# Designing a minibinder against a DUF2787 domain

The target was a bacterial DUF2787 domain-containing protein.

Target sequence: MSILNFTPSVLPVSNKLLTLLNQHCHASMESTQSTSYALSIHFRDKSYSAEEGGYHPVEIGLNIVNGKTIDILYITDFAYMGNYYPELERCIDFDFGNQVAFTVATGWQSIRSPGIDELYQMWEQNFLQYVEWECYDDIQISH

Starting binder: MIKMLQKIVDEIKEFVEEPNKEVKEIVEKYGDDGDPEVIEALKFLSERLDDILYALLMIEIALDIEEEAQQ

The two are predicted to dock like this:
């Protein structure tokens, strides 16, 4: 299995996350003729609902360059929000491509704003724990 | 008001962080050997505690932004 190189990130992306993403990108590359393309990976807990709770859906956007380099474009975490007609909405978004980050409490801020790196570290540690616990029972790649 | 809200955030964080860490440690240590229904309940609890900690951190970031604007 070839090891893809990740572009350096402004947030402290762990090697564990990079290893996970590399596995999914390798599978995607074997099914396509193109060496440069975008993809997204969707992590879902099918039992997640506004009523019962569960694990928030996560979408990770990636760009593969020349079959060799991976850029992380964004990481988005969604949650059900609303009282009467809860809808699945963005609750945290680390937009590396545009260098901004979203939270429900702050709206969009610079990705370098103080505290965003701490939020990312907490989020990533939890996300990887949920992956290890196999809490996501539906993982899909889109092009 | 900012100082009062920060005190509330700090108090909640102190009560939630250590129990959440302990819950995760129990799941890691006993996940294969423990009662599956109990382990699944602990995983669910951990997720709910994580959501609380996210909210607290988001509020702290928002309070820091407000404090800068008032100086």
């Amino acid at each position: 299995m070839s090891i893809l190189n990740f572009t350096p990130s402004v947030l402290p992306v762990s090697n564990k996350l990079l290893t996970l993403l590399n596995q999914h990108c390798h599978a995607s590359m074997e099914s396509t003729q193109s060496t440069s393309y975008a993809l997204s990976i969707h992590f879902r807990d099918k039992s997640y609902s506004a009523e019962e709770g569960g694990y928030h859906p996560v979408e990770i956007g990636l760009n593969i360059v020349n079959g060799k380099t991976i850029d992380i474009l964004y990481i988005t975490d969604f949650a059900y929000m609303g009282n009467y007609y809860p809808e699945l909405e963005r609750c945290i978004d680390f937009d590396f491509g545009n260098q901004v980050a979203f939270t429900v409490a702050t709206g969009w801020q610079s990705i370098r704003s103080p505290g965003i790196d701490e939020l990312y570290q907490m989020w990533e540690q939890n996300f990887l724990q949920y992956v290890e616990w196999e809490c996501y029972d539906d993982i899909q790649i889109s092009h | 008001m900012i100082k009062m809200l920060q005190k509330i955030v700090d108090e909640i964080k102190e009560f939630v962080e250590e129990p959440n860490k302990e819950v995760k440690e129990i799941v890691e240590k006993y996940g294969d050997d423990g009662d599956p229904e109990v382990i699944e309940a602990l995983k669910f609890l951990s997720e709910r505690l994580d959501d609380i900690l996210y909210a607290l951190l988001m509020i702290e970031i928002a309070l820091d932004i407000e404090e800068e604007a008032q100086q």

All structures and binding changes described here were computed, and none was measured in the laboratory.

## The second helix and its neighbours

The first design changed F to W at position 44 and D to P at position 50, which appeared to impair predicted binding severely. In the binder's second helix, D50 had hydrogen-bonded to target N126 and Y130. Proline made neither bond and probably strained the helix, while W44 gave up packing on target G53. The starting binder remained the reference, the best design so far and the base for further substitutions.

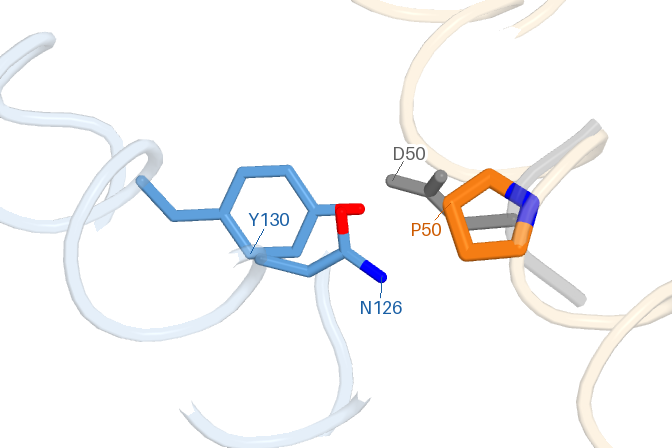
D to P at position 50 near target N126 and Y130, with the old side chain gray, the new one orange and target residues blue. Throughout, dashed lines are the polar contacts of just the one model drawn; the text counts only contacts that most of the models share.

With L to F at position 53 and I to L at position 61, predicted affinity went down. F53 rested against target M122, which leucine had only grazed. L61 kept isoleucine's contact with target G115 but lost T106, so side-chain shape may have mattered here.

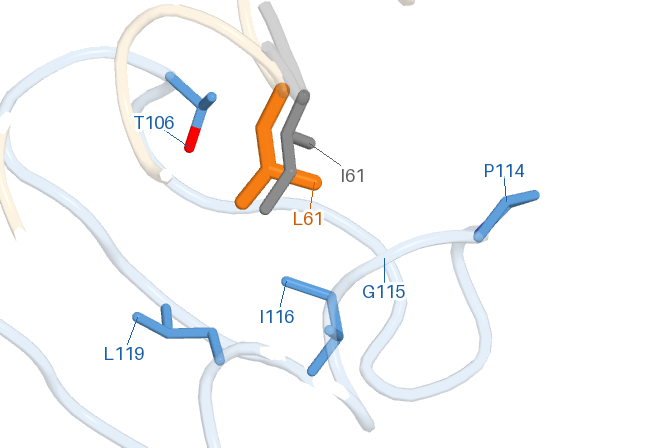
I to L at position 61, with target T106, G115 and nearby residues.

Next came V to L at position 27 and E to V at position 28, in the first helix, and the prediction was reduced binding. L27 still lay against target W133, but V28 could not replace glutamate's hydrogen bonds to target Q129 and W133. Binder K24 and S46 also lost their packing on W133.

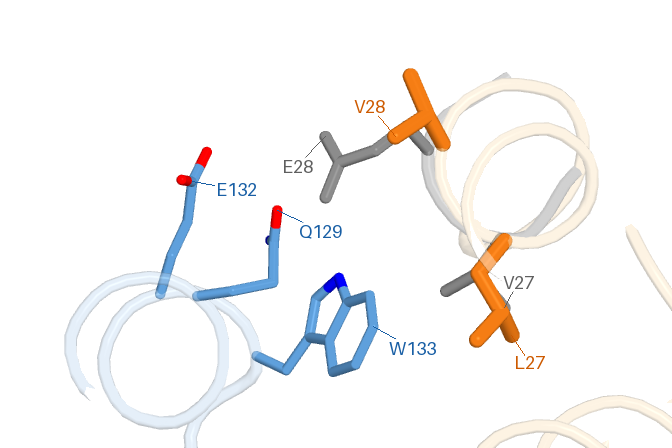
E to V at position 28 and V to L at position 27, with target Q129, E132 and W133.

The binder with Y to W at position 54 and L to Y at position 57 was predicted to fall far short of the reference. W54 still packed against target M122, W123 and N126, but lacked tyrosine's hydrogen bond to N126. Y57 kept only M122, whereas leucine had also reached target E118 and L119. The larger rings may have fitted poorly against this target helix.

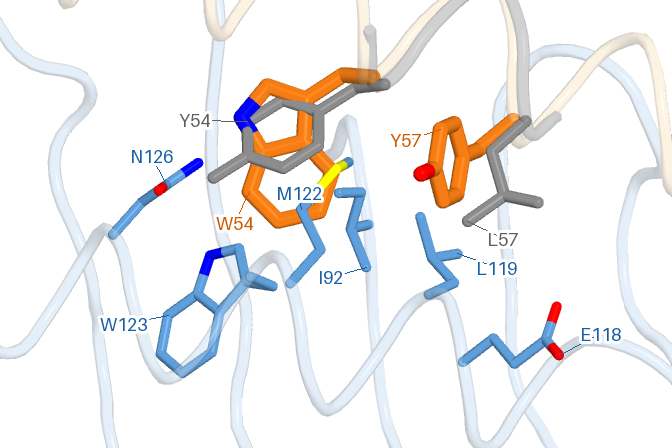
Y to W at position 54 and L to Y at position 57, with target E118, L119, M122, W123 and N126.

With E to F at position 47 and L to T at position 57, the modelled complex bound about as tightly as the reference. F47 added target H56 and Y130 to glutamate's contacts with G54 and Y55, while the short T57 retained only target L119. A gain may have offset a loss, or neither mattered much.

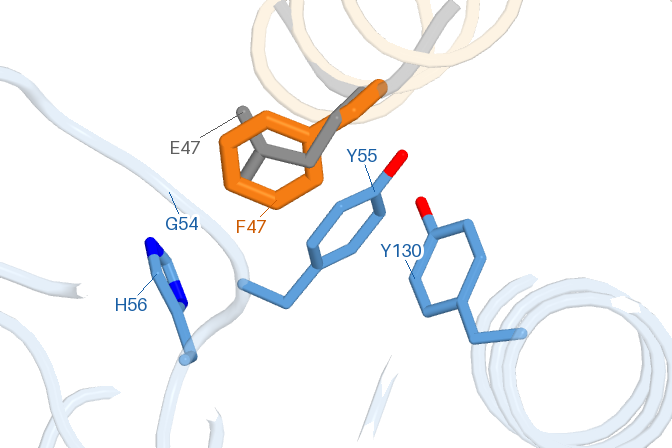
E to F at position 47, with target G54, Y55, H56 and Y130.

The form with K to F at position 43 and D to S at position 50 was expected to grip the target far less tightly. F43 stayed against target W133, but the backbone hydrogen bond involving target Y55 disappeared. S50 still bonded to target N126, yet was apparently too short to reach Y130.

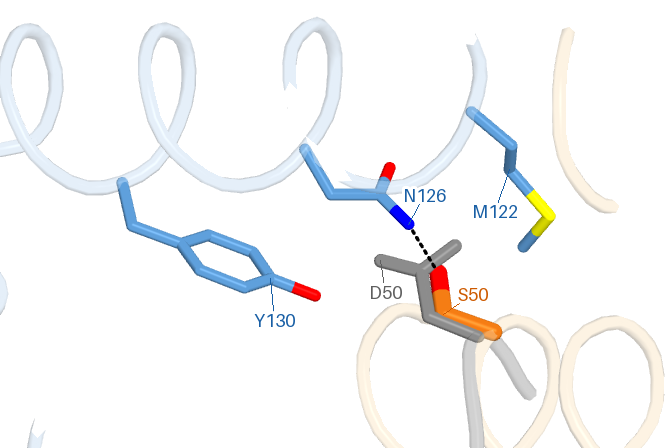
D to S at position 50, with target M122, N126 and Y130.

## Around target G115 to N126

Changing K to R at position 24, L to Q at position 57 and A to T at position 62 appeared to weaken predicted binding. R24 kept the hydrogen bond to target N126, and Q57 gained bonds to target E118 and the G115 backbone. T62, however, only brushed target A105, where alanine had packed, and binder D50 lost its bond to N126.

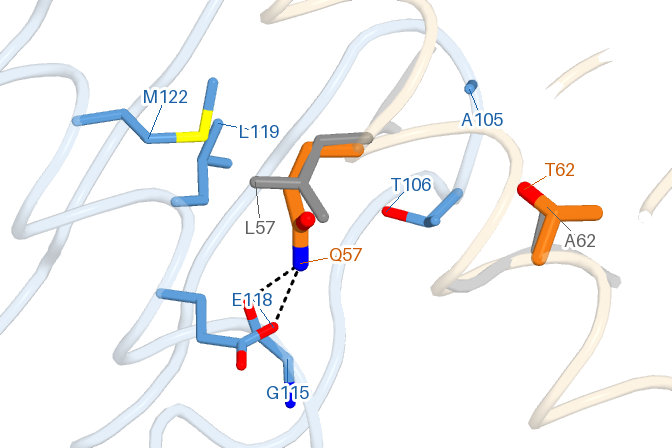
L to Q at position 57 and A to T at position 62, with target A105, T106, G115 and E118.

For E to K at position 17, K to R at position 24 and L to Q at position 57, predicted affinity stayed about the same. K17 scarcely reached target E118, and R24 again bonded to target N126. Q57 kept leucine's packing and added the target G115 backbone bond. Since the previous design shared R24 and Q57, its decline may have come from T62, unless K17 compensated here.

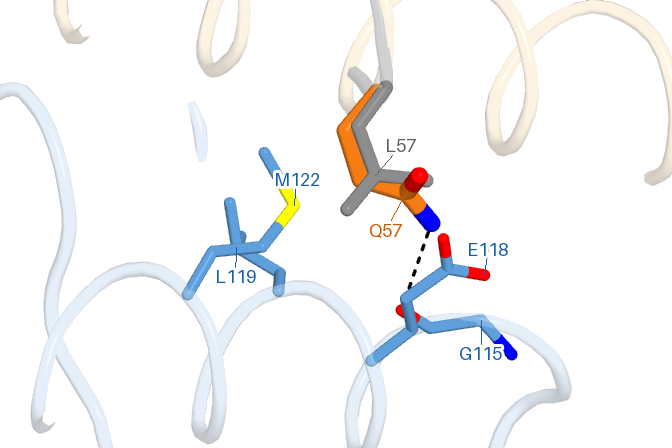
L to Q at position 57, with target G115, E118, L119 and M122.

Pairing L to Y at position 57 with I to Q at position 61 gave a prediction of greatly reduced binding. Y57 bonded to the target G115 backbone, and Q61 to that of target P114. But isoleucine's packing on target T106 and G115 vanished, as did binder D50's bond to N126. The new bonds seemed a poor substitute for the original fit.

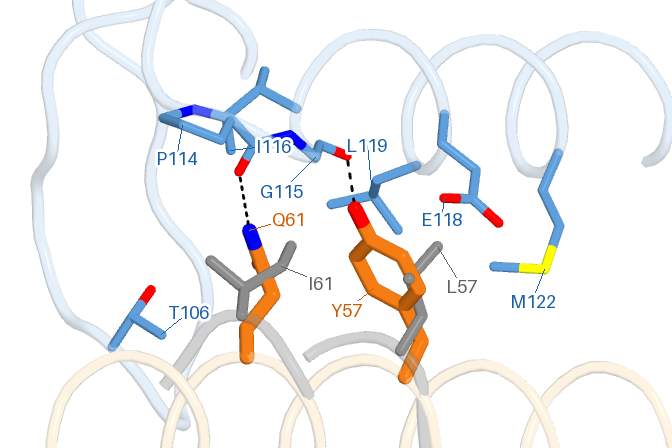
I to Q at position 61 and L to Y at position 57, with target T106, P114, G115 and M122.

## The target loop at G53 to H56 and the interface centre

The binder with E to A at position 28 and E to S at position 47 roughly matched the reference in predicted binding. A28 lost the hydrogen bonds to target Q129 and W133, and S47 kept target Y55 but not G54. Both glutamates thus looked dispensable, and lost bonds at position 28 alone were unlikely to explain the earlier decline with L27 and V28.

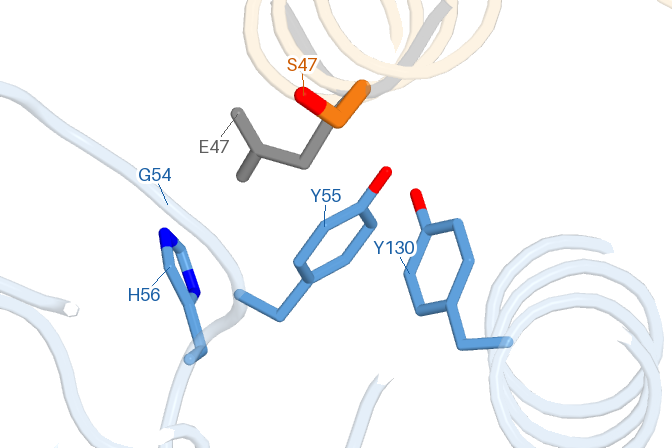
E to S at position 47, with target G54, Y55, H56 and Y130.

With F to W at position 44 and R to V at position 48, the computed complex held about as tightly as the reference. W44 merely skimmed the target loop, and V48 lost arginine's faint contact with target G53. This tolerance of W44 pointed to P50 as the likelier problem in the first design.

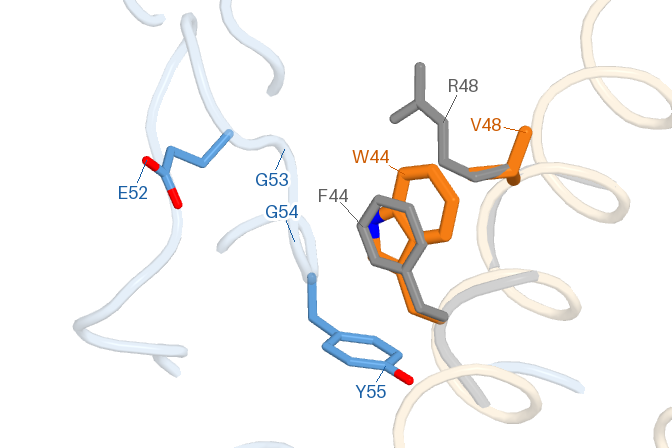
F to W at position 44 and R to V at position 48, with target E52 to Y55.

The form with D to R at position 51, L to Y at position 53 and Y to P at position 54 had a weaker predicted grip. R51 kept a hydrogen bond to target H56 and added one to the target G54 backbone, while Y53 packed against target M122. P54 surrendered tyrosine's broad packing and its bond to target N126. That loss, with proline's strain on the helix, probably outweighed the gains.

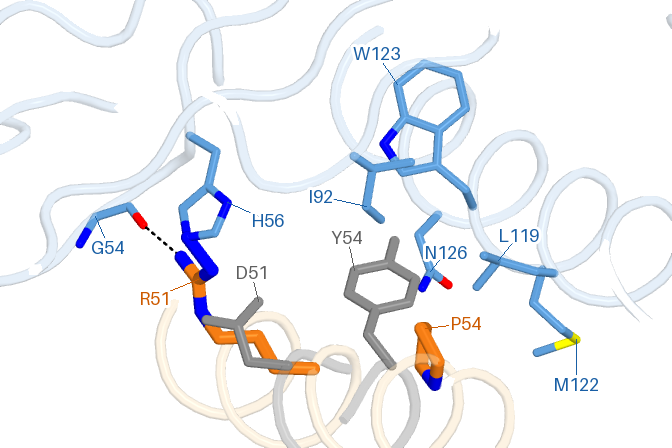
Y to P at position 54 and D to R at position 51, with target G54, H56, M122, W123 and N126.

Substituting F to L at position 44 and L to Q at position 57 appeared to improve predicted binding. L44 settled against target G54 in place of G53. Q57 bonded to the target G115 backbone while still packing on L119 and M122, a suitable role for a side chain with a nonpolar stem and polar tip. Binder Y54 also gained target I92 and L119. Neither substitution was tested alone, and both were carried forward in the new reference.

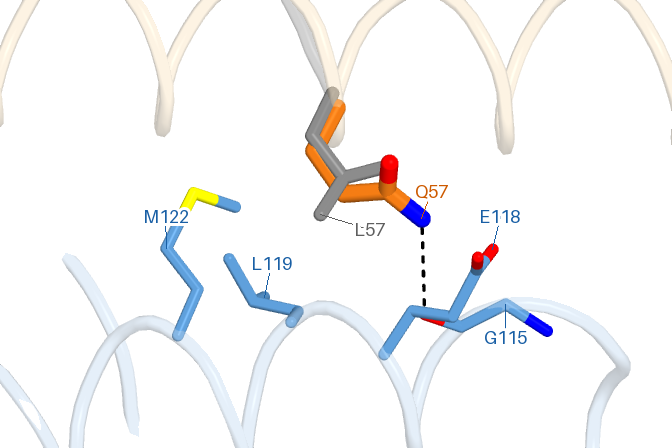
L to Q at position 57, with target G115, E118, L119 and M122.

With D to E at position 50 and M to L at position 58, predicted affinity fell sharply. E50 kept aspartate's charge and bond to target N126 but lost Y130, suggesting that length mattered. Flexible M58 had reached target I92, T103 and V104, whereas branched L58 met T103, A105 and L119.

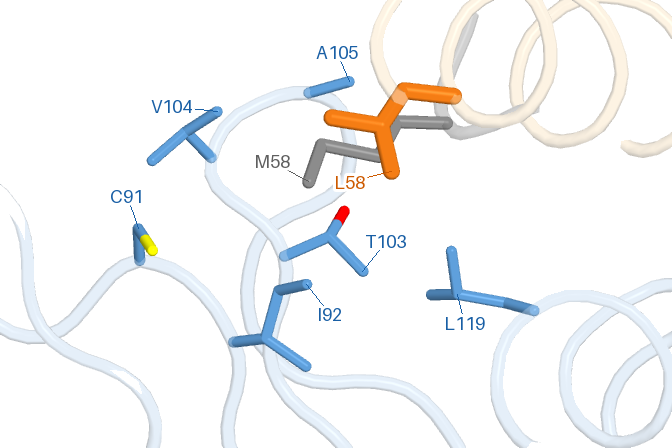
M to L at position 58, with target I92, T103, V104, A105 and L119.

For E to D at position 47 and Y to G at position 54, the prediction was a large loss of binding. No reliable bound arrangement emerged, so new contacts could not be read. E47 had lain against target Y55 and Y130, but this position had tolerated other residues. The likelier cause was glycine, which removed the ring spanning target I92, L119, M122, W123 and N126 and also tends to destabilize helices.

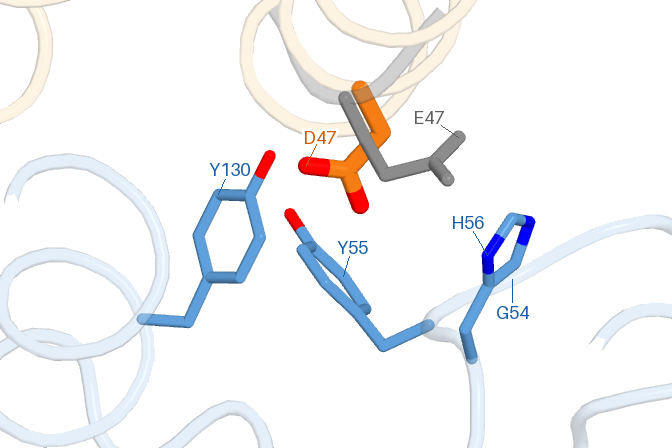
E to D at position 47, laid onto the reference's pose, with target G54, Y55, H56 and Y130.

The binder with D to Y at position 50 and M to L at position 58 was predicted to underperform the reference badly. Y50 packed against target M122 and N126 without either of aspartate's hydrogen bonds, and L58 again missed target I92 and V104. Because L58 only ever accompanied a change at position 50, their effects could not be separated.

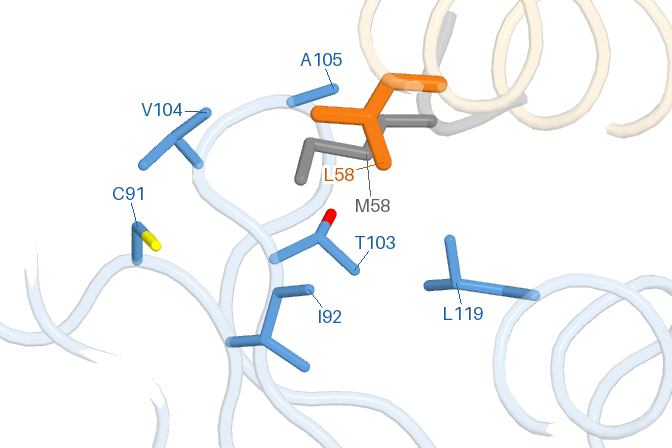
M to L at position 58, with target C91, I92, T103, V104, A105 and L119.

With K to R at position 24, E to A at position 47 and D to N at position 64, the modelled complex bound more tightly than the reference. R24 kept the bond to target N126 and packed on Q129 instead of W133. A47 preserved contact with target Y55 and Y130, and N64, unlike aspartate, grazed target P114. Binder R48 gained a bond to the target G54 backbone. Shedding negative charge may have suited this acidic target, though no substitution could be credited alone. This design became the reference.

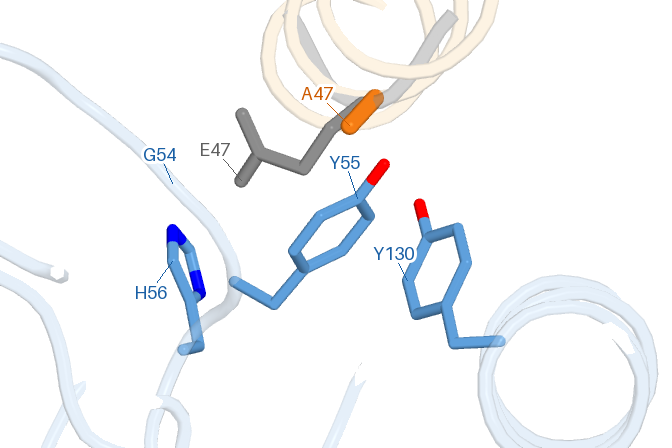
E to A at position 47, with target G54, Y55, H56 and Y130.

The form with S to D at position 46 and D to T at position 50 was expected to grip less tightly. Where serine had made no stable contact, D46 bonded to target Y130 and packed on W133. T50 preserved aspartate's contacts with target N126 and Y130. However, binder L44, A47 and R48 each lost a contact, so a shift beside the target loop may have been responsible.

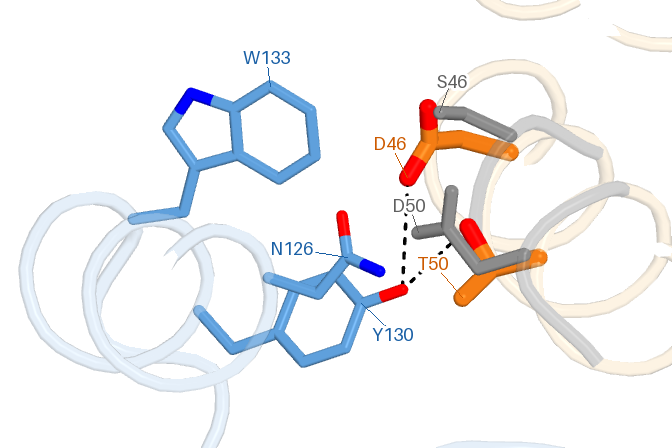
D to T at position 50 and S to D at position 46, with target N126, Y130 and W133.

## The whole interface

The best design carried R24, L44, A47, Q57 and N64. It had a confidently modelled interface and was predicted to bind better than the starting binder.

Final binder: MIKMLQKIVDEIKEFVEEPNKEVREIVEKYGDDGDPEVIEALKLLSARLDDILYALQMIEIALNIEEEAQQ

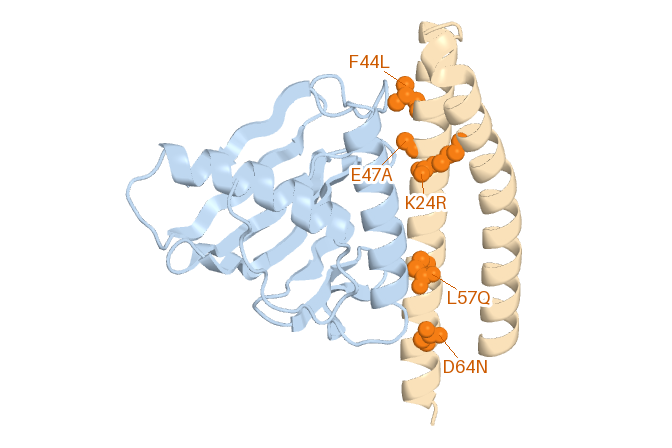
The final complex, with the target pale blue, the binder pale orange and side chains that differ from the start as orange spheres.

The predictions favored a second helix centred on binder Y54, its ring against target I92, L119, M122 and W123 and its hydroxyl available to N126. They also favored aspartate at position 50, beside target N126 and Y130. Every design replacing either residue fared worse, although each carried other substitutions too. Further along, the preferred arrangement had nonpolar M58 against target I92, T103 and V104, I61 and I65 near target T106, and a small alanine at position 62.

At position 57, the predictions favored glutamine, which could both pack and bond to the target G115 backbone, though it brought a gain only alongside L44. Position 47 was permissive, with alanine sufficient. The best design also used R24 to bond to target N126, V27 and K43 to cover target W133, and D51 to bond to target H56.

The predictions argued against proline or glycine in the centre of the second helix, tryptophan at position 54 and tyrosine at position 57, at least in the combinations tried. They also discouraged trading established packing for extra hydrogen bonds.